Our starting design is an 82-residue helical minibinder, modelled against a DUF1798 family protein from Bacilli. It sits with its fourth helix against the target's helices, while the turn between its first and second helices reaches a neighbouring patch. Every structure here is generated by a model, and every effect on binding is predicted from those structures rather than measured.

Here is the target: MLVWKQTTKLIEECEQCVARFWQMREEDRTPDFYGEVKPHADEIHMLLTEWQQEANQWIHRHQPKYMHTQQIASVSEAMEQFVVQSFYKETSKKRFLDAIHSTSYTLKNVERLLKEATQDAIEETND

And here is the starting binder: SPEEERLIRELAEIIREFLEAFAEGDRRRMVRLLDRFVRLLRQLSEMGMSEEEILELLKEVLPGIDVDNAFGMVIYFYPRNR

Backbone model:
């Protein structure tokens, strides 16, 4: 399922944002915006755009009780900001990490619901 | 000109405030600053200044800041927050 794979990749990016933030601080490094920040931010923006479209379609078709398009939009908005923030040692630690933890929690809930829907569909066809 | 100099210093202050808001993740403040930033760029462009001229003057008034990086970041965020 495409939206499940996309959700997993976004969870991995949350982990990479945390690691990148600490690496930039450890190295005391200022990034090259056009050489490294923008290319990665653009890649994640594309993934978020595609993911948001697929997730919203899934929500409209299945009408899940505990997943809403507003949560999908909130993930996208947060990630677009903290992906760029992850490159900069000047980023305030607490708000940055809290935003990532909140977003990762939402993404893991989305992943769980998608796994449950996939598992339910498989069990129906096997029976 | 004195007007151009005033607008450049105002733009420099917006860049400082944006970097502070960005570091804190203050999205609402970033959006307000982006709107002001674009308005000032339009004024400077209408007065005949190119982007390169604006960047060079900003580097003079912001010597402790990587202006190319900051300017790129602000431009990157503008379309994405509309």
């Amino acid at each position: 399922m495409l939206v499940w794979k996309q959700t997993t990749k976004l969870i991995e990016e949350c982990e990479q944002c945390v690691a990148r933030f600490w690496q930039m601080r450890e190295e005391d490094r200022t990034p090259d915006f056009y050489g490294e920040v923008k290319p990665h931010a653009d890649e994640i923006h594309m993934l978020l755009t595609e993911w948001q479209q697929e997730a919203n379609q899934w929500i409209h078709r299945h009408q899940p009780k505990y997943m809403h398009t507003q949560q999908i939009a909130s993930v996208s908005e947060a990630m677009e900001q903290f992906v760029v923030q992850s490159f900069y040692k000047e980023t305030s630690k607490k708000r940055f990490l809290d935003a990532i933890h909140s977003t990762s929690y939402t993404l893991k809930n989305v992943e769980r619901l998608l796994k449950e829907a996939t598992q339910d569909a498989i069990e129906e066809t096997n029976d | 000109s004195p007007e151009e100099e005033r607008l450049i210093r105002e733009l420099a202050e917006i860049i400082r405030e944006f970097l502070e808001a960005f570091a804190e993740g203050d999205r609402r403040r970033m959006v307000r600053l982006l709107d002001r930033f674009v308005r000032l760029l339009r004024q400077l462009s209408e007065m005949g200044m190119s982007e390169e001229e604006i960047l060079e003057l900003l580097k003079e008034v912001l010597p402790g800041i990587d202006v190319d990086n900051a300017f790129g970041m602000v431009i990157y965020f503008y379309p994405r927050n509309r």

Around the turn, binder F22 rests on target V84, Q85 and Y88, and binder A23, E24 and G25 make hydrogen bonds with target S92, R95 and Q81. Binder R27 pairs with target E77. Along the fourth helix, binder N69, M73, Y76 and F77 cover a largely nonpolar surface that includes target F33, A41, V84 and Y88, and binder R80 pairs with target D42. Each round edits the best design so far, which we call the baseline.

We begin with R27G, F77R and R80L together. The original arginines form salt bridges with target E77 and D42, and the phenylalanine lies against target V84. This variant's predicted engagement with the target fades sharply. The glycine and the new arginine only graze the target, while the leucine settles on target H45. Losing charge pairs and nonpolar cover is a plausible cause, though we cannot divide the blame. We keep the starting design.

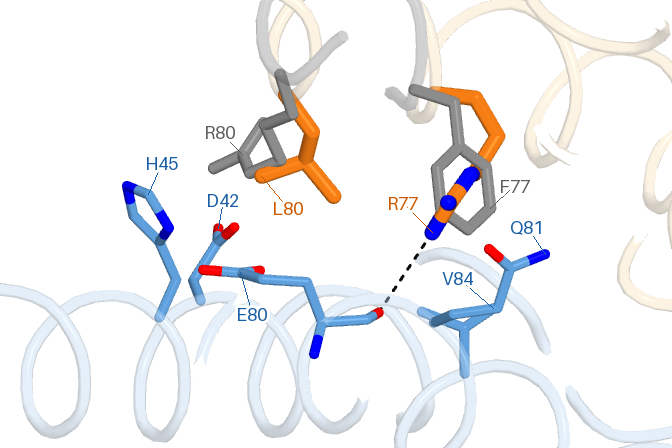
R80L and F77R near target D42, H45, E80 and V84, with old side chains in gray, new ones in orange and target residues in blue. The close-ups each come from a single predicted structure, whose polar contacts are dashed; some don't hold up in repeat predictions, and the text doesn't count them.

Round two is Y76R. The tyrosine lies across target F33, K38 and A41, hydrogen bonding to target D42 and the backbone of A41. Predicted binding trails the baseline by a wide margin. The arginine gains salt bridges to target D42 and E80 but gives up K38, and binder M73 loses target F33. Apparently the new charge pairs cannot replace the fit of an aromatic ring.

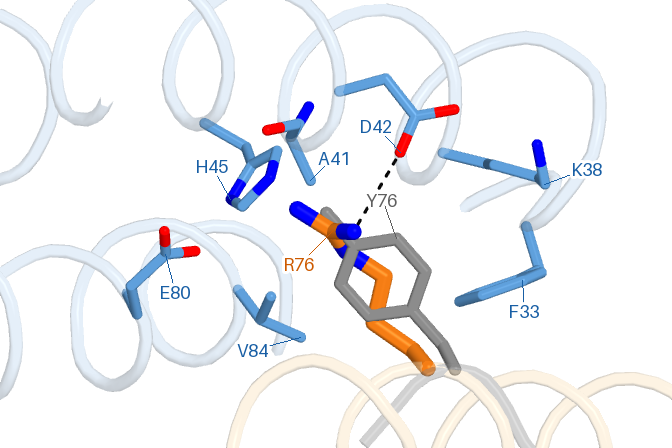
Y76R among target F33, K38, A41, D42 and E80.

Next comes R27K, at the arginine paired with target E77. When it comes to this edit, computed binding stays about where it was. Lysine keeps both the packing and the salt bridge, which suggests that either long, positive side chain will serve. The baseline retains arginine.

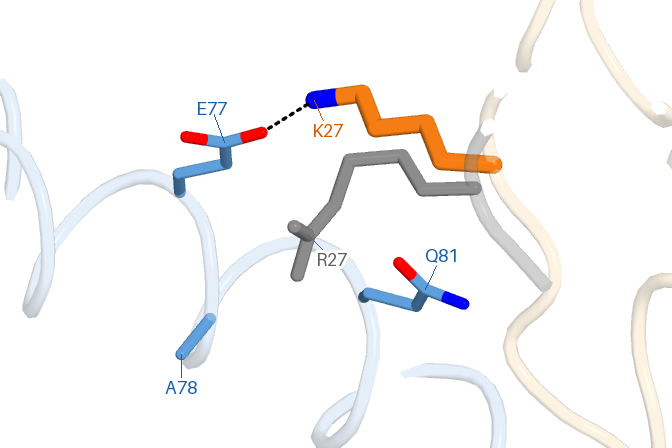
R27K beside target E77, A78 and Q81.

Round four is G25S, in the binder's turn, where the glycine makes a backbone hydrogen bond to target Q81. The variant shows better predicted binding. Serine hydrogen bonds to target Q85 and rests against target R95, so a small polar side chain seems to use space that glycine leaves empty. The gain comes even though binder N69 stops packing against target Y88 and binder R80 loses its bridge to target D42. G25S joins the baseline.

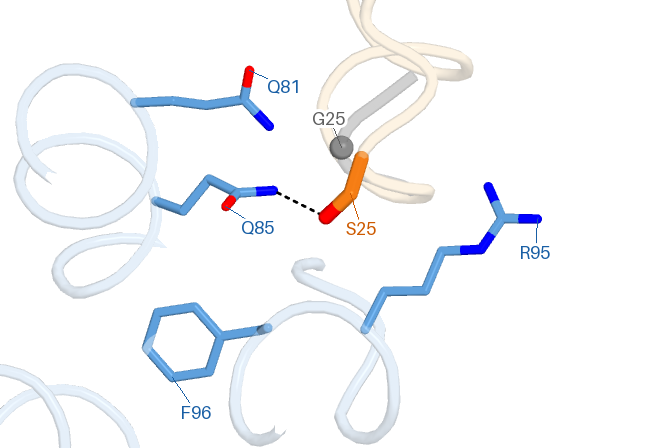
G25S with target Q81, Q85, R95 and F96.

In round five, R27Y puts an aromatic ring in place of the arginine that bridges to target E77. The edit is predicted to weaken binding. Tyrosine finds other partners, leaning on target Q81 and hydrogen bonding to target Q85, but these probably do not repay the lost charge pair.

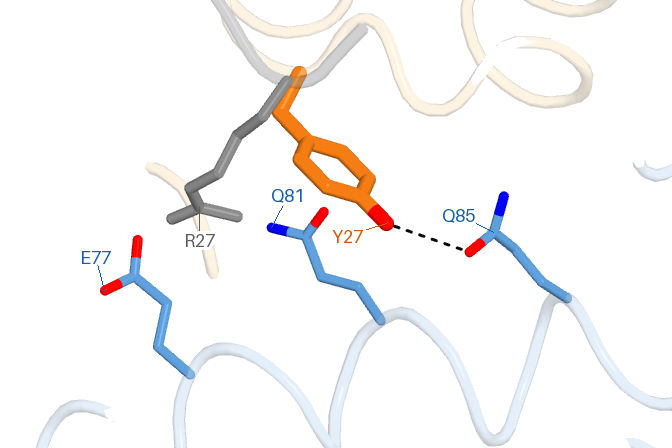
R27Y near target E77, Q81 and Q85.

Round six tries R27V, exchanging that same partner of target E77 for a short, branched side chain. The variant's modelled engagement fades. Valine only brushes target Q81 and offers nothing to E77. With lysine tolerated and both tyrosine and valine falling behind, the position appears to want reach and positive charge.

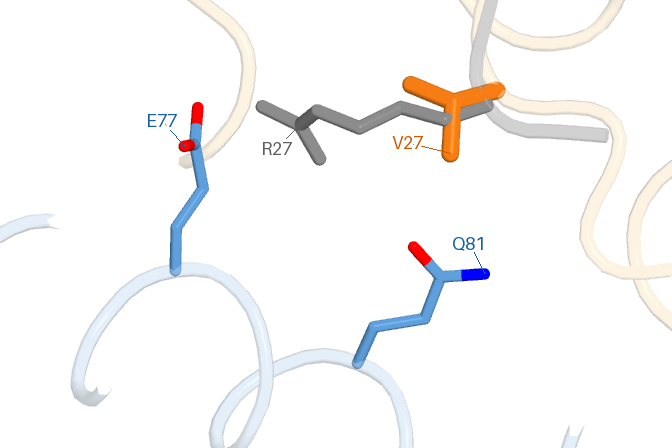
R27V with target E77 and Q81.

Round seven combines F22Y, R27Y and N69L. In the baseline, binder F22 lies on target V84 and Q85, R27 pairs with target E77, and N69 touches target F33. Predicted binding falls far behind the baseline. The model cannot place this variant with any confidence, so we have no new contacts to interpret. R27Y is unfavorable alone, but what the other edits add is unknown.

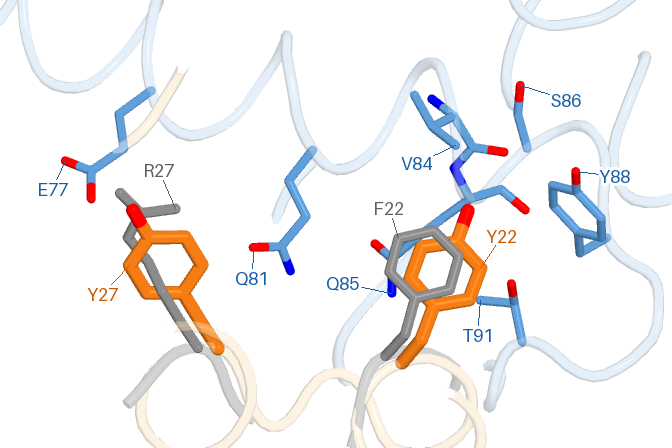
F22Y and R27Y laid onto the earlier design's pose, near target E77, V84, Q85 and Y88.

Round eight brings S25H, M30L and M73F. The serine contacts target Q85 and R95, binder M30 skims target Q81, and binder M73 lies against target F33 and Y88. Now, for this combination, expected binding gets much worse. Again, no reliable arrangement of the complex emerges. The rings at binder positions 25 and 73 might crowd the interface, but we have no contacts to confirm that.

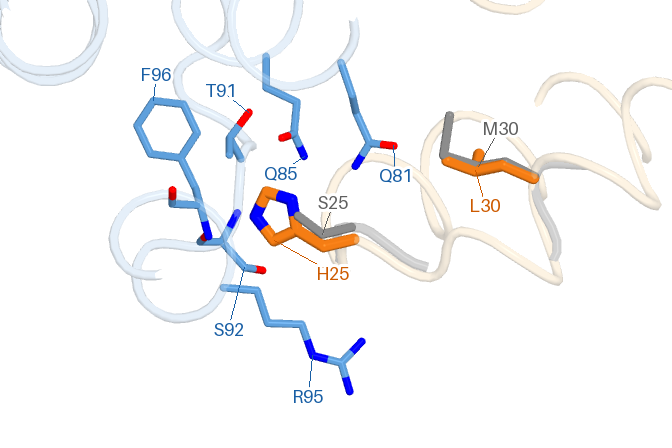
S25H and M30L placed on the earlier design's pose, beside target Q81, Q85 and R95.

Round nine is G72W, at a glycine in the fourth helix that just reaches target F33 and Y34. The variant shows far poorer predicted binding. Tryptophan does pack against both rings, but binder N69 shifts from target F33 toward target P31 and Y88, and binder Y76 loses its hydrogen bond to the backbone of target D42. The added bulk likely disturbs how the helix is seated.

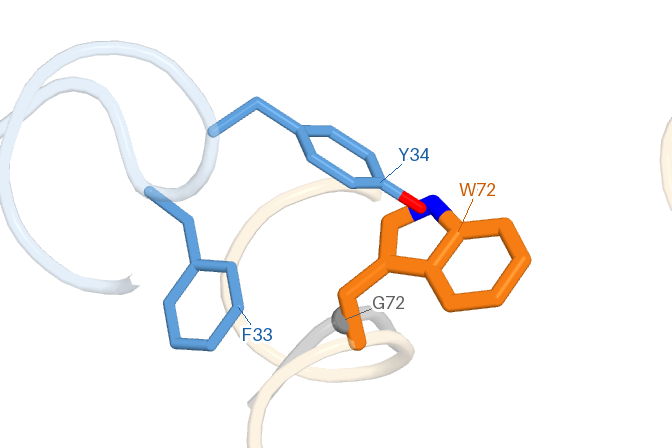
G72W next to target F33 and Y34.

In round ten we have M30P, in the second helix, where the methionine makes only glancing contact with target Q81. The edit weakens computed binding. Proline has no lasting contact with the target. Because it lacks the backbone hydrogen that a helix relies on, it may distort the segment carrying binder R27.

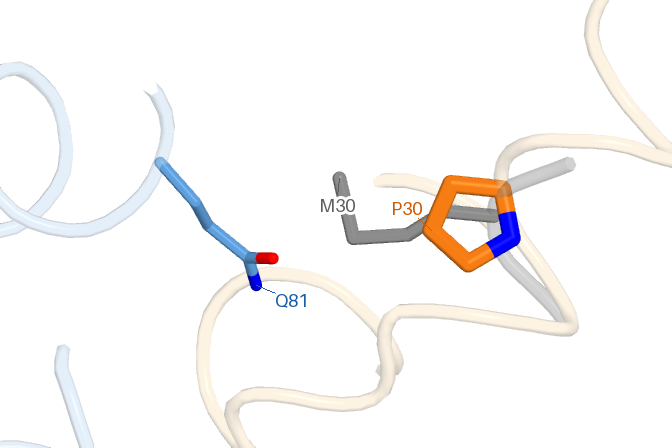
M30P near target Q81.

Round eleven combines R27E, Y76E and F77I. The arginine pairs with target E77, the tyrosine spans target F33, K38, A41 and D42, and the phenylalanine covers target V84. Engagement is predicted to fade steeply. Binder E27 now puts a negative charge beside the negative E77 of the target, and binder E76 keeps target F33 and K38 but loses the tyrosine's hydrogen bonds. Isoleucine still reaches target V84. The glutamates are the natural suspects, though neither is tested alone.

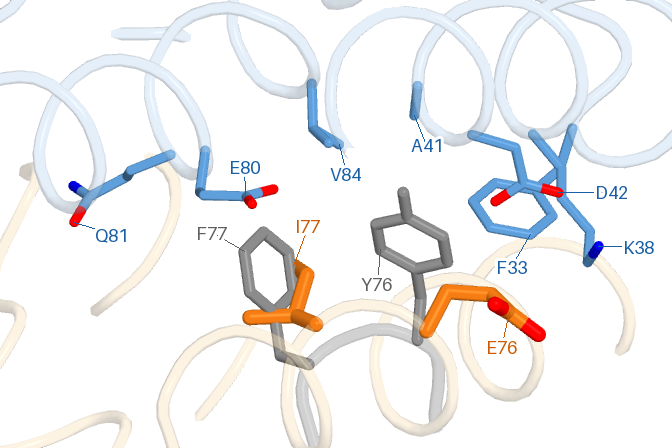
Y76E and F77I among target F33, K38, A41, D42 and V84.

Round twelve is F22V, A23V and R80E. Binder F22 rests on target V84 and Q85, and A23 bonds through its backbone to target S92. Binder R80, in this baseline, contacts target H45 and bridges to target E80. Modelled binding lags far behind the baseline. Both valines keep backbone hydrogen bonds, and binder V23 adds packing on target E90 and T91. However, binder V22 no longer reaches target V84, and the new glutamate finds no stable partner. Either loss could contribute.

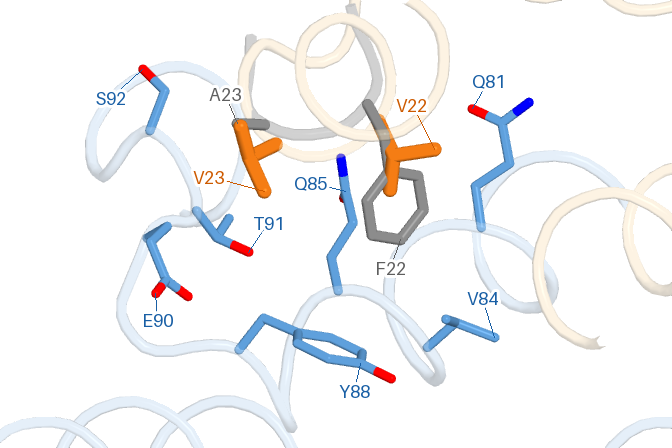
A23V and F22V with target V84, Q85, E90, T91 and S92.

Round thirteen tries D68R, V74T and F77W, all in the fourth helix. The aspartate grazes target Y34, the valine has no consistent target contact, and the phenylalanine sits on target V84. As for this set, predicted binding stays roughly where it was. Tryptophan spreads over target E80, Q81 and V84, while the other positions gain no contacts. The broader footprint brings no evident net benefit, and the baseline stands.

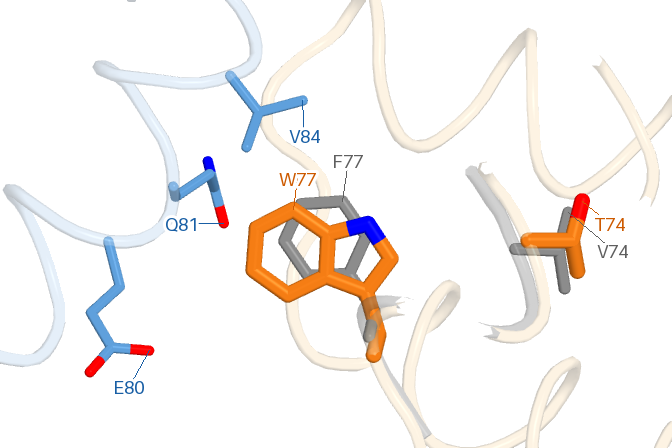
F77W and V74T with target E80, Q81 and V84.

Round fourteen takes D68R alone, replacing the aspartate at the fringe of target Y34. This variant shows better computed binding. Arginine also only grazes Y34, so the contacts do not explain the gain, although a longer-range effect of reversing the charge is possible. The result suggests that V74T and F77W, taken together, offset the benefit in the previous round. The baseline now carries G25S and D68R.

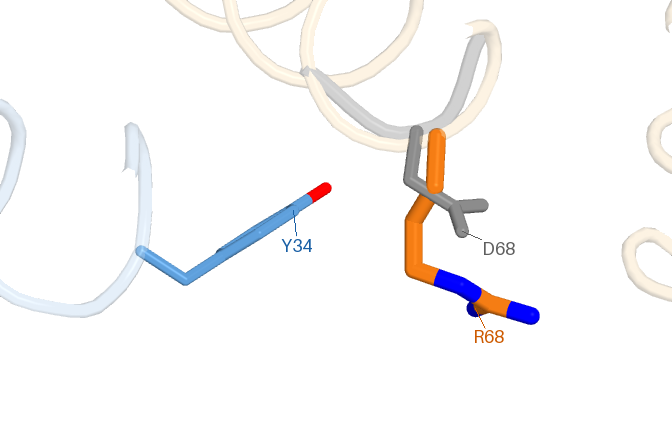
D68R beside target Y34.

Round fifteen is A23G, E24R and F77Q. Binder A23 and E24 hydrogen bond to target S92, the glutamate also makes a backbone bond to target R95, and binder F77 covers target V84. Together the edits are predicted to weaken binding greatly. The backbone bonds survive, but the glutamate's bond to target S92 is gone, and glutamine scarcely meets target V84. Those losses may matter, and glycine may also loosen the end of the first helix.

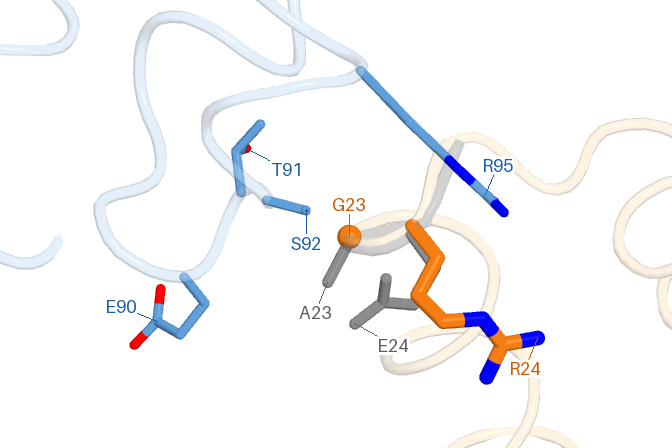
A23G and E24R near target E90, T91, S92 and R95.

Round sixteen exchanges nonpolar residues, with F22L, M73L and F77M. Binder F22 currently touches target V84, Q85 and Y88, M73 touches target F33, V84 and Y88, and F77 touches target V84. The variant's predicted engagement intensifies. Binder L22 keeps target Q85, L73 keeps target F33 and Y88, and M77 lies along target Q81 and V84. Binder A23 picks up target E90, and binder R80 leaves target H45 for a salt bridge with target E80 and a backbone bond to target Q81. The new shapes may let the helix settle more comfortably, and all three edits enter the baseline.

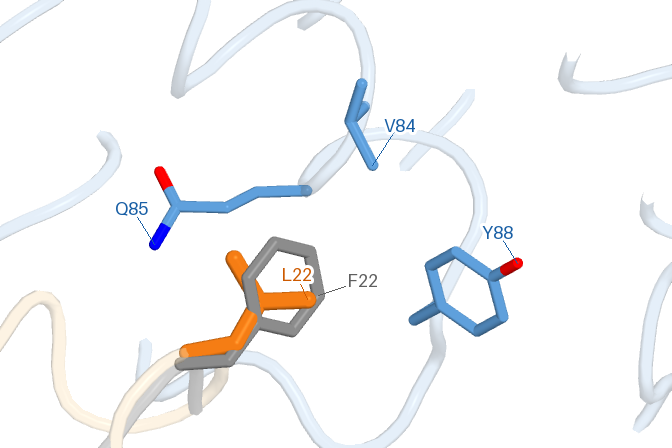
F22L with target V84, Q85 and Y88.

Round seventeen, L22F, restores phenylalanine where leucine packs against and hydrogen bonds to target Q85. Expected binding resembles that of the baseline. The ring regains target V84, while binder R80 loses a salt bridge to target D42. Either residue seems to suit this position, which points to M73L, F77M or both as the source of the previous gain. Leucine stays.

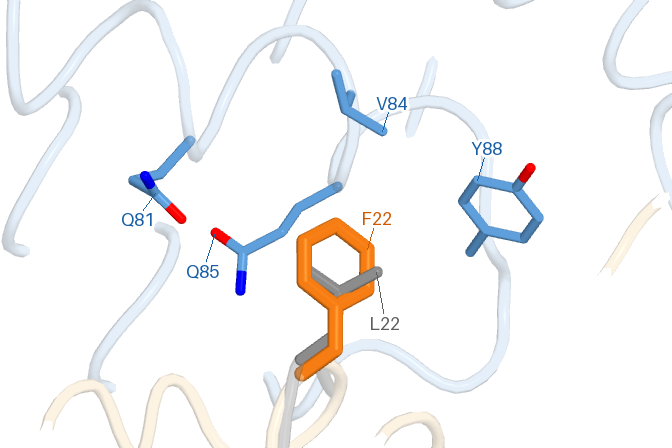
L22F beside target Q81, V84, Q85 and Y88.

Round eighteen joins L22F with M30Q and Q43R. The leucine contacts target Q85, the methionine brushes target Q81, and binder Q43 has no regular partner on the target. When it comes to these edits, modelled binding holds about level. Phenylalanine again reaches target V84, the new glutamine only skims target Q81, and the arginine finds no partner. The second-helix edits probably lie too far toward the margin to matter much, and we keep the baseline.

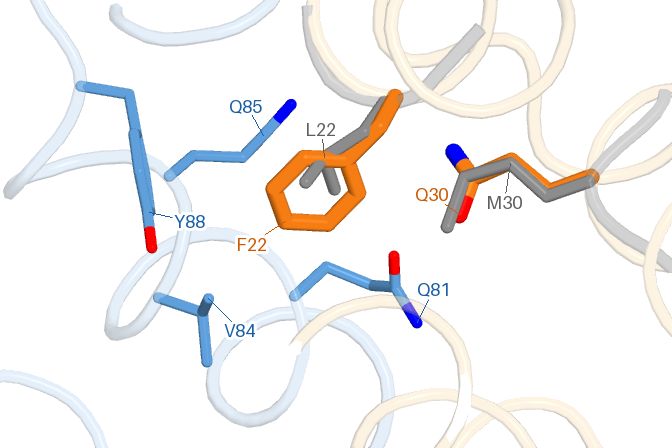
L22F and M30Q with target Q81, V84, Q85 and Y88.

Round nineteen is M30Q by itself, at the methionine that lightly touches target Q81. The variant shows essentially unchanged predicted binding. Glutamine now hydrogen bonds to target Q81, but binder R80 loses its backbone bond to that same residue, so this may simply be a trade. Methionine stays.

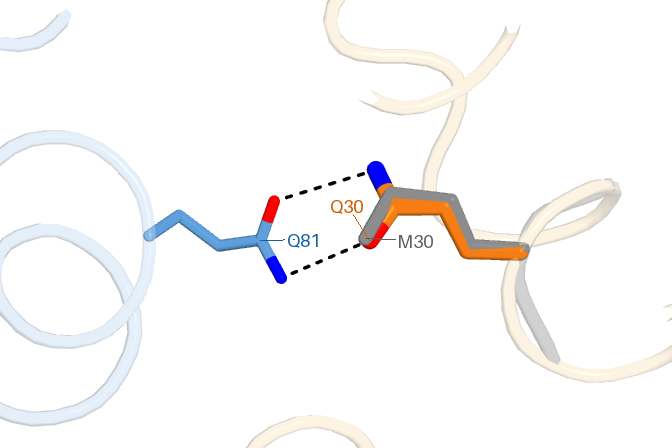
M30Q next to target Q81.

The best design overall is therefore the one from round sixteen, carrying F22L, G25S, D68R, M73L and F77M. Its interface is modelled with confidence, and its predicted binding is far better than that of the starting design.

Here is its sequence: SPEEERLIRELAEIIREFLEALAESDRRRMVRLLDRFVRLLRQLSEMGMSEEEILELLKEVLPGIDVRNAFGLVIYMYPRNR

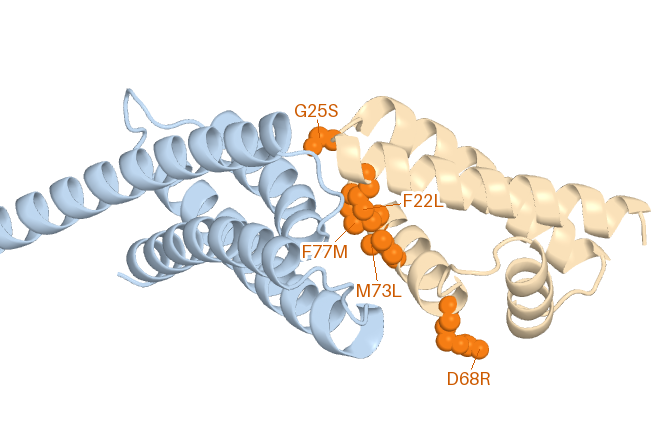
The whole final complex, with the target in pale blue, the binder in pale orange and the side chains that differ from the start as orange spheres.

So what does this target want from a binder? Along the fourth helix, the predictions favor tyrosine at binder position 76, combining packing on target F33, K38 and A41 with hydrogen bonds to target D42. They favor nonpolar residues at 73 and 77 over target F33, Y88 and V84, with leucine and methionine the best pairing tried. Arginine at 80 complements target D42 and E80, though it is never edited alone, and arginine at 68 helps for reasons the contacts do not reveal.

Around the turn, the predictions favor leucine or phenylalanine at binder position 22, a serine at 25 to meet target Q85 and R95, and arginine or lysine at 27 to pair with target E77. The best design also keeps the hydrogen bonds from binder A23 and E24 to target S92 and R95.

The predictions argue against tryptophan at binder position 72, proline at 30, arginine at 76 and an uncharged residue at 27. Less directly, from combined edits, they discourage polar residues at 77 and glutamates facing the target's acidic side chains. On this surface, a new contact is seldom predicted to pay if it costs the tyrosine's fit or the charge pair with target E77.